Mutations in a minibinder against a DUF3168 protein

The binder covers a stretch of β-sheet and an adjoining loop on a DUF3168 domain-containing protein from Robiginitomaculaceae, a surface that mixes charged side chains with aromatic and aliphatic ones. All structures and binding effects here are computed, and none is measured.

Target sequence: MSGSVNIAAQAEDLARAVHVVLRDNLDIQYALGGTNGEPPRLYDAAPEDPVYPYLTYGAMRSEDISADETPLSSHQITLHLWSRYTGRAEVLSLLSRVAAALDATSLSGVGPLSVRSSNPIYSDVLRAADGRTHHGLLRMSMTTQELEVNL

Starting binder, 71 residues: SSAAEEEERRRVKENTKALMELGIDEKLLEGLNAEHLQNLLDDPEDAGMEQEEFTEFVKRYSAFIERQRKQ

Computed backbone of the complex, before any changes:
Amino acid sequence: MSGSVNIAAQAEDLARAVHVVLRDNLDIQYALGGTNGEPPRLYDAAPEDPVYPYLTYGAMRSEDISADETPLSSHQITLHLWSRYTGRAEVLSLLSRVAAALDATSLSGVGPLSVRSSNPIYSDVLRAADGRTHHGLLRMSMTTQELEVNL
Amino acid sequence: SSAAEEEERRRVKENTKALMELGIDEKLLEGLNAEHLQNLLDDPEDAGMEQEEFTEFVKRYSAFIERQRKQ
């Protein structure tokens, strides 16, 4: 059915695609402890005593941006990197590697969505309240369309 | 004037109020549109930002937006 966009389903599919792309990326695996049969440290909610560095998934906001007869959704996704390396080099490297891993081609290869664009729109490093942890914040903007809509 | 402009003003007012209720000085929010303000609201609770970190985030984000507008 033309013009009908299931935003919740696309958001779910996109979140899964993001996780799969990061989980399977060799640079991310190496940086976040995904070696020797262990999964990389990618969490929805950090464990109580996490090993550093790690990534947590933050806010995700999606909206219908369809124009004319093109059914499109726009998503803003926030990713958090947590590092206790003495300087900022580790968290800056993680931000760069994550942004590079989340390209539209890689994301489109995972699930039913065509990811039309995927761009970092904000990236910065903050100092967490404990004073020891560097908090990297990366916000990505992505545009999606389902590959085959049959109704 | 238009329905879109009225909706934008309403969202700015609502999001500004929400940020002020979270302890942010209104002066730090000057010049931000509704989408910018929503972006500031998306993460503070999920990221566990305490007041000092959140205020720093707001300052850095606002400066980033200002730089983009002057480009």
């Amino acid at each position: 059915m033309s013009g009908s966009v299931n935003i919740a389903a696309q958001a779910e599919d996109l979140a899964r695609a993001v996780h799969v792309v990061l989980r399977d990326n060799l640079d991310i695996q190496y940086a976040l402890g995904g070696t020797n049969g262990e999964p990389p440290r990618l969490y929805d909610a950090a464990p109580e005593d996490p090993v550093y560095p790690y990534l947590t998934y933050g806010a995700m906001r999606s909206e219908d941006i369809s124009a004319d007869e093109t059914p499109l959704s726009s998503h803003q996704i926030t990713l958090h990197l947590w590092s206790r390396y003495t300087g900022r080099a580790e968290v800056l490297s993680l931000l760069s590697r994550v942004a590079a891993a989340l390209d539209a081609t890689s994301l489109s290869g995972v699930g039913p969505l065509s990811v039309r664009s995927s761009n970092p729109i904000y990236s910065d490093v903050l100092r967490a309240a404990d004073g020891r942890t560097h908090h990297g914040l990366l916000r990505m903007s992505m545009t999606t369309q389902e590959l085959e809509v049959n109704l | 004037s238009s329905a879109a402009e009225e909706e934008e003003r309403r969202r700015v007012k609502e999001n500004t109020k929400a940020l002020m209720e979270l302890g942010i000085d209104e002066k730090l929010l000057e010049g931000l549109n509704a989408e910018h303000l929503q972006n500031l609201l998306d993460d503070p609770e999920d990221a566990g930002m305490e007041q000092e970190e959140f205020t720093e985030f707001v300052k850095r984000y606002s400066a980033f937006i200002e730089r983009q507008r002057k480009q």

Helix 2 of the binder faces the basic part of the sheet, where its Glu35 and Asp42 form salt bridges with target Arg61 and its Asp43 pairs with target Arg139. On helix 3, binder Phe57 lies against target Tyr122, Leu126 and Leu137, flanked along the helix by Glu53, Arg60, Tyr61 and Phe64. Every mutation is in the binder, and each variant is compared with the best design so far.

1. For the p.Phe64His variant, predicted affinity holds steady. Phenylalanine at this helix 3 position rests against target Tyr122, and histidine does the same, so a smaller, more polar ring seems adequate. The starting design is kept.

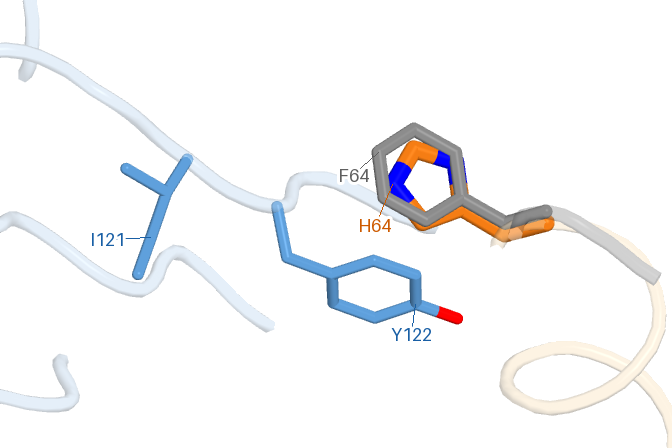
p.Phe64His beside target Ile121 and Tyr122, with the old side chain gray, the new one orange and target residues blue. Only one of the repeated predictions is pictured each time, with dashes for its possible hydrogen bonds; the text goes by what most predictions agree on, which may be fewer bonds.

2. The mutation p.Glu53Trp makes the binder's predicted binding far worse. Glu53 lies against target Leu126 and hydrogen-bonds to target His135, whereas the tryptophan variant cannot be placed reliably on the target. The indole may be too bulky and a poor substitute for the carboxylate, but there is no dependable structure to confirm this.

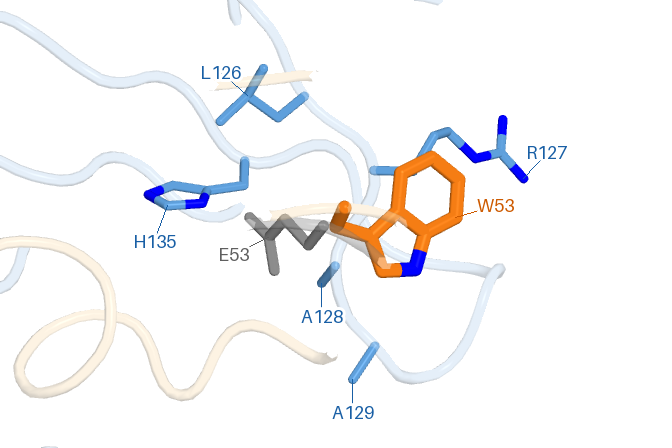
p.Glu53Trp near target Leu126, Arg127 and His135.

3. With p.Glu53Tyr, the prediction is reduced binding. Tyrosine keeps the contact with target Leu126 and a hydrogen bond to His135, and also reaches target Arg127 and Ala128. Binder Asp46 meanwhile settles against target Ala59 and His80. These added contacts do not explain the decline; perhaps the charge or flexibility of glutamate matters more.

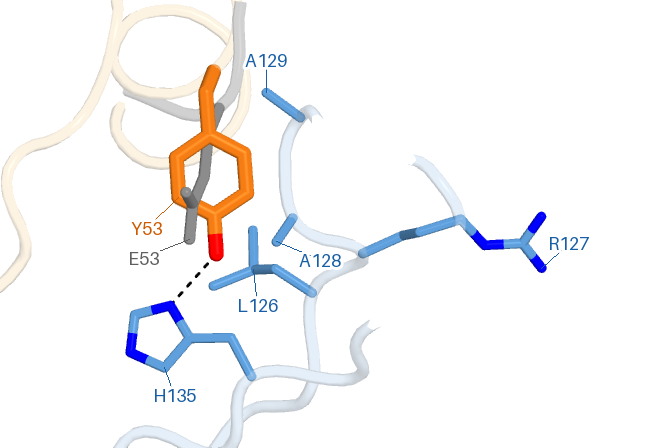
p.Glu53Tyr with target Leu126 to Ala129 and His135.

4. If p.Gln51Asn/p.Glu53Tyr/p.Phe64His is made, the binder is expected to bind worse. Gln51 has no persistent target contact to lose, while the other two positions face target Leu126, His135 and Tyr122. The variant's placement is uncertain. Tyr53 is the likeliest cause, since it is unfavorable alone and His64 alone is neutral, though Asn51 is not tested separately.

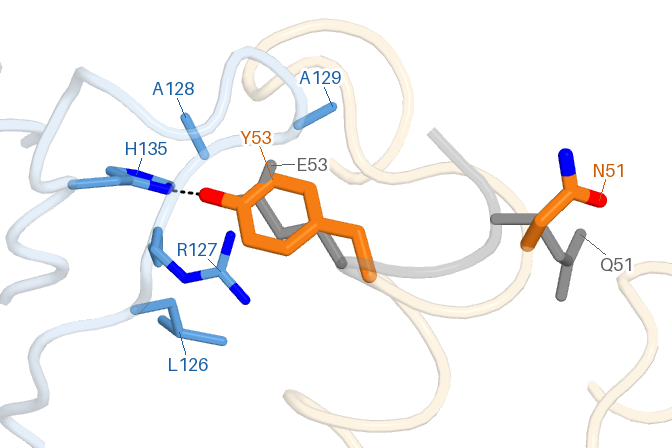
p.Gln51Asn/p.Glu53Tyr with target Leu126 to Ala129 and His135.

5. For p.Leu22His, the computed affinity is essentially unchanged. The position is on helix 1, and neither side chain makes lasting contact with the target, which probably explains why trading a hydrophobic residue for a polar one matters so little. The mutation is not kept.

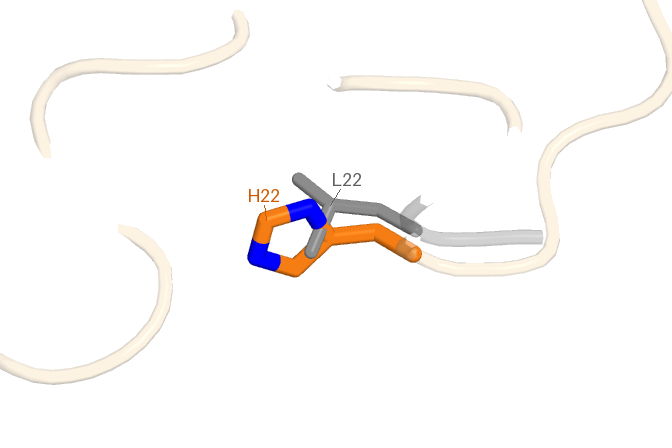
p.Leu22His, with no target residue near enough to draw.

6. In the model, p.Glu35Ile makes the binder bind better. Glutamate forms a salt bridge with target Arg61 and a hydrogen bond with target Gln76, while isoleucine only grazes Gln76. Further along helix 2, binder Asp43 gains contact with target Leu137 and binder Ala47 with target Trp82, and binder Asn39 loses a backbone hydrogen bond to target Arg139. Releasing the glutamate's polar contacts may let the helix seat more favorably. This becomes the best design so far.

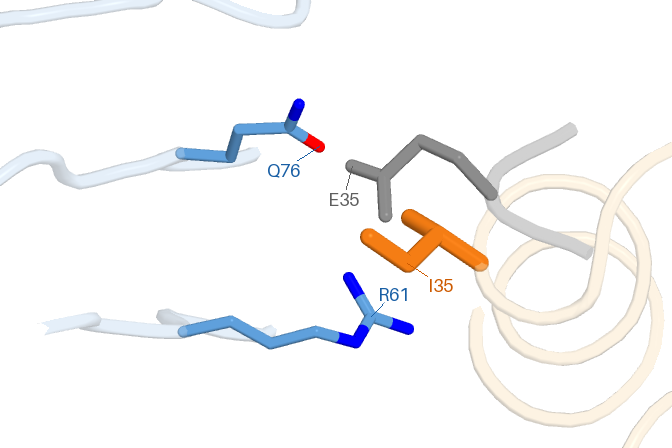
p.Glu35Ile beside target Arg61 and Gln76.

7. Tried again with Ile35 in place, p.Glu53Tyr is predicted to reduce binding. The ring now lies on target Arg127 and Ala128, giving up the glutamate's contact with target Leu126 and its hydrogen bond to His135. Binder Arg60 also stops packing against target Asp124. Tyrosine thus fares worse with or without that hydrogen bond, which suggests a preference for glutamate itself.

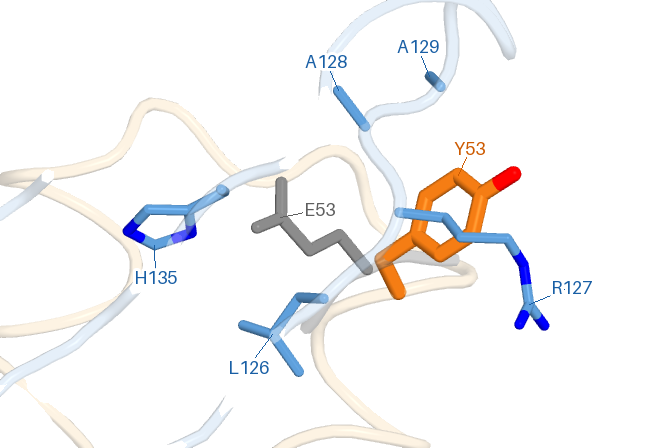
p.Glu53Tyr near target Leu126, Arg127, Ala128 and His135.

8. If the binder carries p.Asp43Gly/p.Glu53Asp/p.Phe57Glu, it is expected to bind far worse, and no reliable binding mode emerges. Glycine removes the side chain that pairs with target Arg139, aspartate shortens the reach toward target His135, and glutamate puts a charge where phenylalanine meets target Tyr122, Leu126 and Leu137. Each could hurt, and their effects cannot be separated.

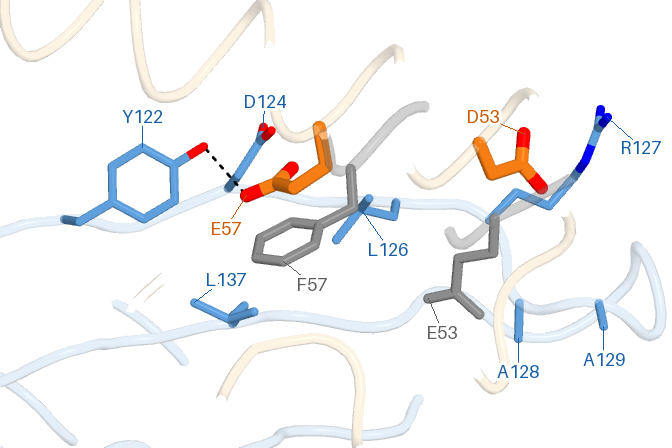
p.Glu53Asp/p.Phe57Glu among target residues including Tyr122, Asp124, Leu126 and Leu137.

9. For the p.Ile35Leu/p.Ala47Thr/p.Phe64Val variant, predicted affinity declines steeply. Beforehand, Ile35 brushes target Gln76, Ala47 sits on target Trp82 and Phe64 on target Tyr122; afterwards, the complex is too uncertain to read. Threonine and valine are β-branched and less comfortable in helices, and threonine adds bulk beside the tryptophan, but no single mutation can be blamed.

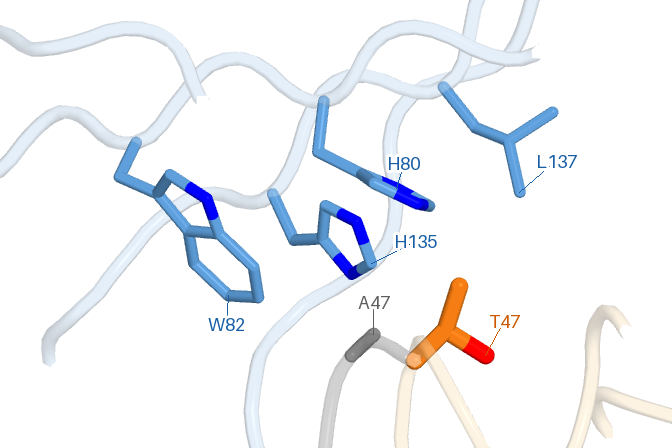
p.Ala47Thr with target His80, Trp82, His135 and Leu137.

10. On its own, p.Ile35Ser makes the modelled binding worse. Serine, like isoleucine, only skims target Gln76, so the contacts offer no explanation for the difference. The smaller, polar side chain is not adopted here, and the best design so far keeps Ile35.

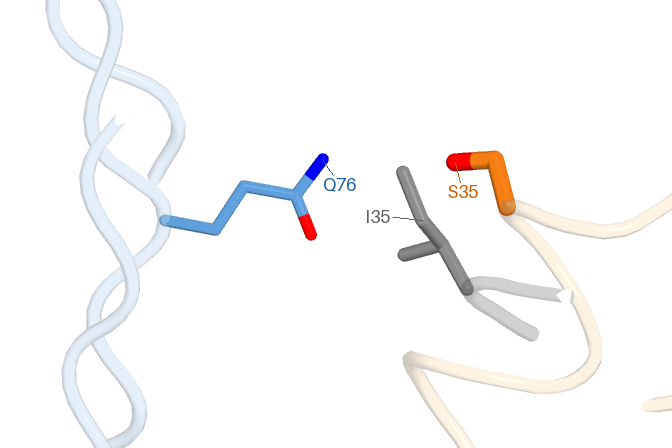
p.Ile35Ser beside target Gln76.

11. With p.Phe57His, the prediction is greatly enhanced binding. Phenylalanine spans target Tyr122, Leu126 and Leu137, whereas histidine rests on Leu126 alone, and on helix 2 binder Asn39 gains a hydrogen bond to target Gln76. A smaller, polar ring may suit a hydrophobic patch bordered by charged residues, or it may let the neighboring helix fit better. This is now the best design so far, carrying Ile35 and His57.

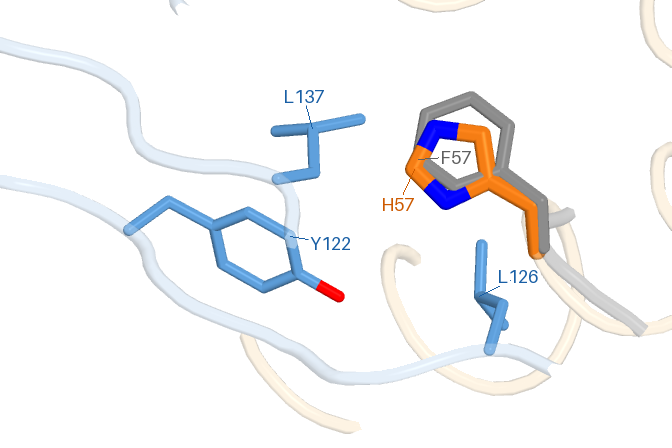
p.Phe57His with target Tyr122, Leu126 and Leu137.

12. If p.Phe64His is added to that design, the binder is expected to bind about equally well. Either ring lies against target Tyr122, just as in the first variant, so the change at position 57 does not appear to alter this tolerance. Phe64 is retained.

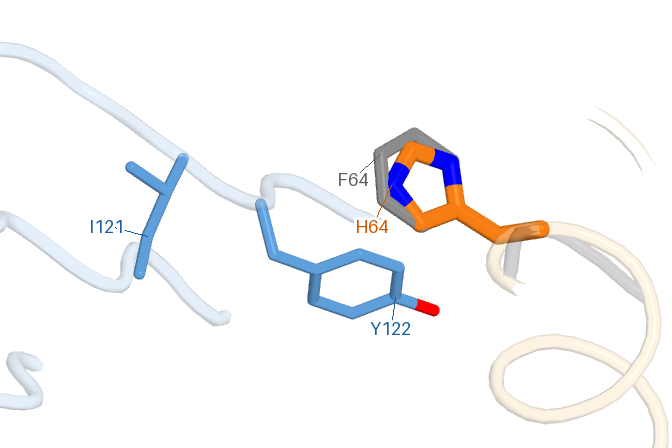
p.Phe64His next to target Ile121 and Tyr122.

13. For p.Ala3Pro/p.Ile35Ser/p.Phe64His, the predicted affinity improves. Position 3, on helix 1, has no stable target contact before or after, and His64 preserves the packing against target Tyr122. Where isoleucine just brushes target Gln76, serine now hydrogen-bonds to target Arg61, including through the backbone. That is an attractive explanation, but Ser35 alone is unfavorable in the earlier Phe57 background and Pro3 is never tested alone, so the credit belongs to the combination. All three mutations are carried forward.

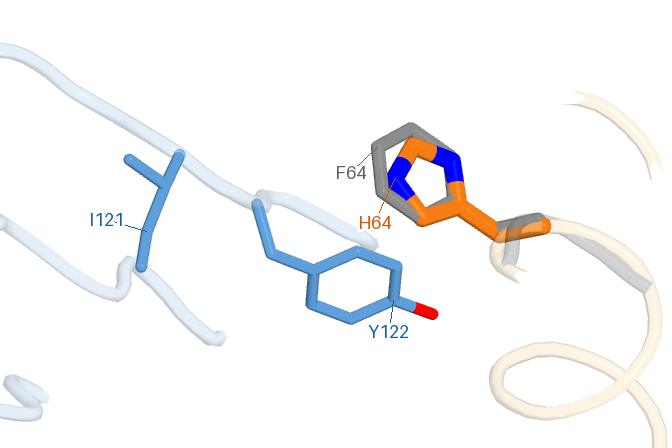
p.Phe64His, one of this variant's mutations, with target Ile121 and Tyr122.

14. The mutation p.Ala47Gln makes the computed binding far worse. Alanine on helix 2 sets its methyl group against target Trp82. Glutamine keeps that contact, extends to target His80 and His135, and hydrogen-bonds to target Thr56. Fitting a long polar side chain among these rings probably costs more than the new interactions return.

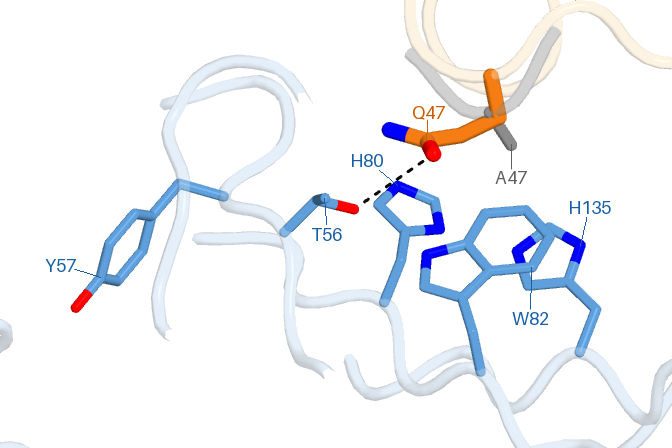
p.Ala47Gln among target Thr56, Tyr57, His80, Trp82 and His135.

15. Turning to p.Tyr61Phe, the prediction is no real effect on binding. Both rings lie against target Tyr122, so the hydroxyl of binder Tyr61 seems dispensable. Binder Ser35 also loses its hydrogen bonds to target Arg61 at no evident cost, another reason not to overrate them. Tyr61 stays.

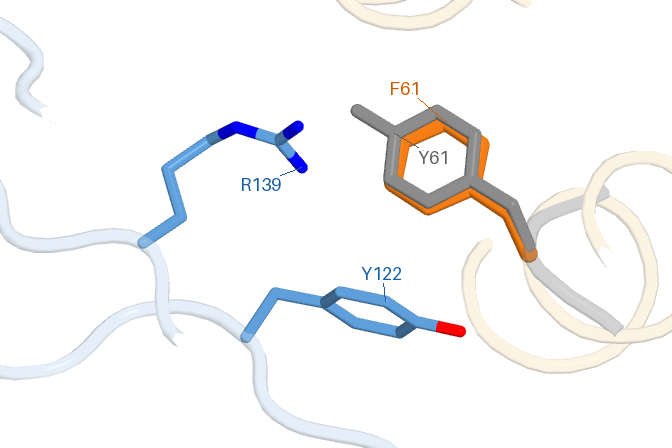
p.Tyr61Phe near target Tyr122 and Arg139.

16. If p.His57Tyr is made, the binder is predicted to bind worse. Histidine touches only target Leu126; tyrosine also covers target Tyr122 and Leu137 and hydrogen-bonds to target Arg139. However, binder Asp46 loses the hydrogen bond and packing it has with target His80 in the best design so far. As with phenylalanine, the larger ring may gain local contact at the expense of the fit of helix 2.

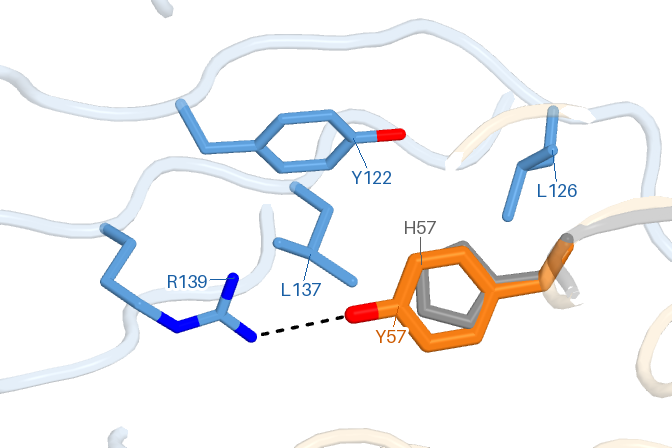
p.His57Tyr with target Tyr122, Leu126, Leu137 and Arg139.

17. For the p.Ala47Leu variant, modelled affinity falls sharply. Leucine reaches beyond target Trp82 to His80 and His135, but binder Asp43 loses contact with target Leu137, and binder Asp46 loses its hydrogen bond and packing with target His80. Since hydrophobic leucine and polar glutamine both fare badly, size is the likely problem, with a longer side chain displacing its neighbors from the sheet.

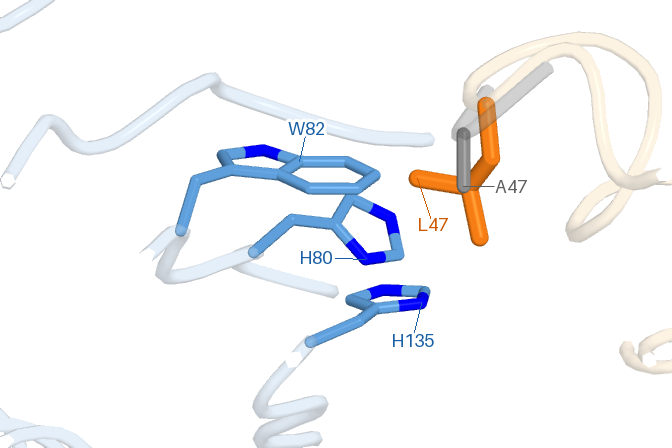
p.Ala47Leu beside target His80, Trp82 and His135.

18. With p.Glu56Leu, the binder is predicted to bind no differently. Glutamate at this helix 3 position hardly reaches target Leu126, while leucine packs against it. Binder Arg60 gains a hydrogen bond to the backbone of target Val125 but loses its packing against target Asp124. The gains and the loss may cancel, and the mutation is not kept.

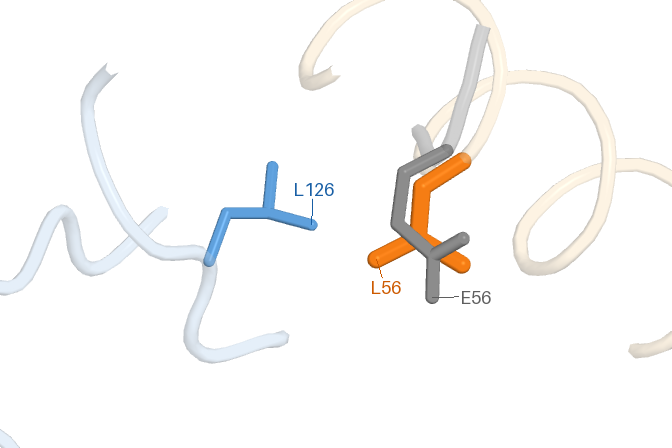
p.Glu56Leu next to target Leu126.

The best design overall is variant 13, which differs from the start by p.Ala3Pro/p.Glu35Ser/p.Phe57His/p.Phe64His. It is predicted to bind far better than the starting binder, and its interface is modelled with confidence.

Final sequence: SSPAEEEERRRVKENTKALMELGIDEKLLEGLNASHLQNLLDDPEDAGMEQEEFTEHVKRYSAHIERQRKQ

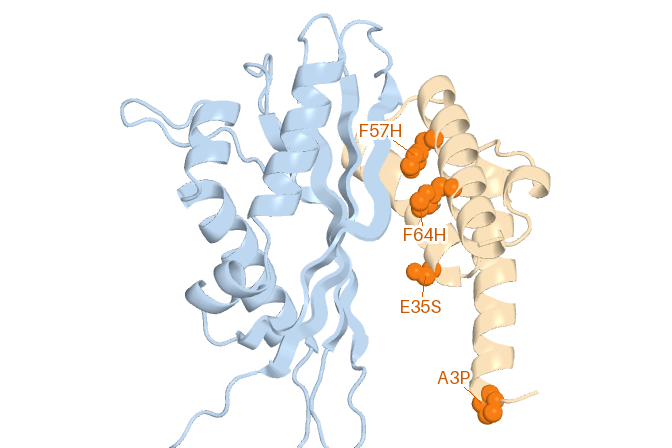
The final complex, with the target pale blue, the binder pale orange and side chains that differ from the start as orange spheres.

Against this target, the predictions favor an acidic, polar helix 2 lying close to the sheet. Binder Asp42 and Asp43 pair with target Arg61 and Arg139, binder Asn39 hydrogen-bonds to target Arg61 and Gln76, and binder Asp46 to target His80 and the Ala59 backbone, although none of these is tested singly. Binder position 47 does best as a small alanine against target Trp82. Position 35 needs no salt bridge, and whether isoleucine or serine serves there appears to depend on the rest of the design.

On helix 3, the predictions favor glutamate at 53, reaching target His135, and histidine at 57 on target Leu126, the largest single gain. Binder Arg60 pairs with target Asp124. Positions 61 and 64 each accept more than one kind of ring against target Tyr122, and position 56 takes glutamate or leucine. The things to avoid are long side chains at 47, large aromatics at 53 and six-membered rings at 57, even where they add contacts with the target.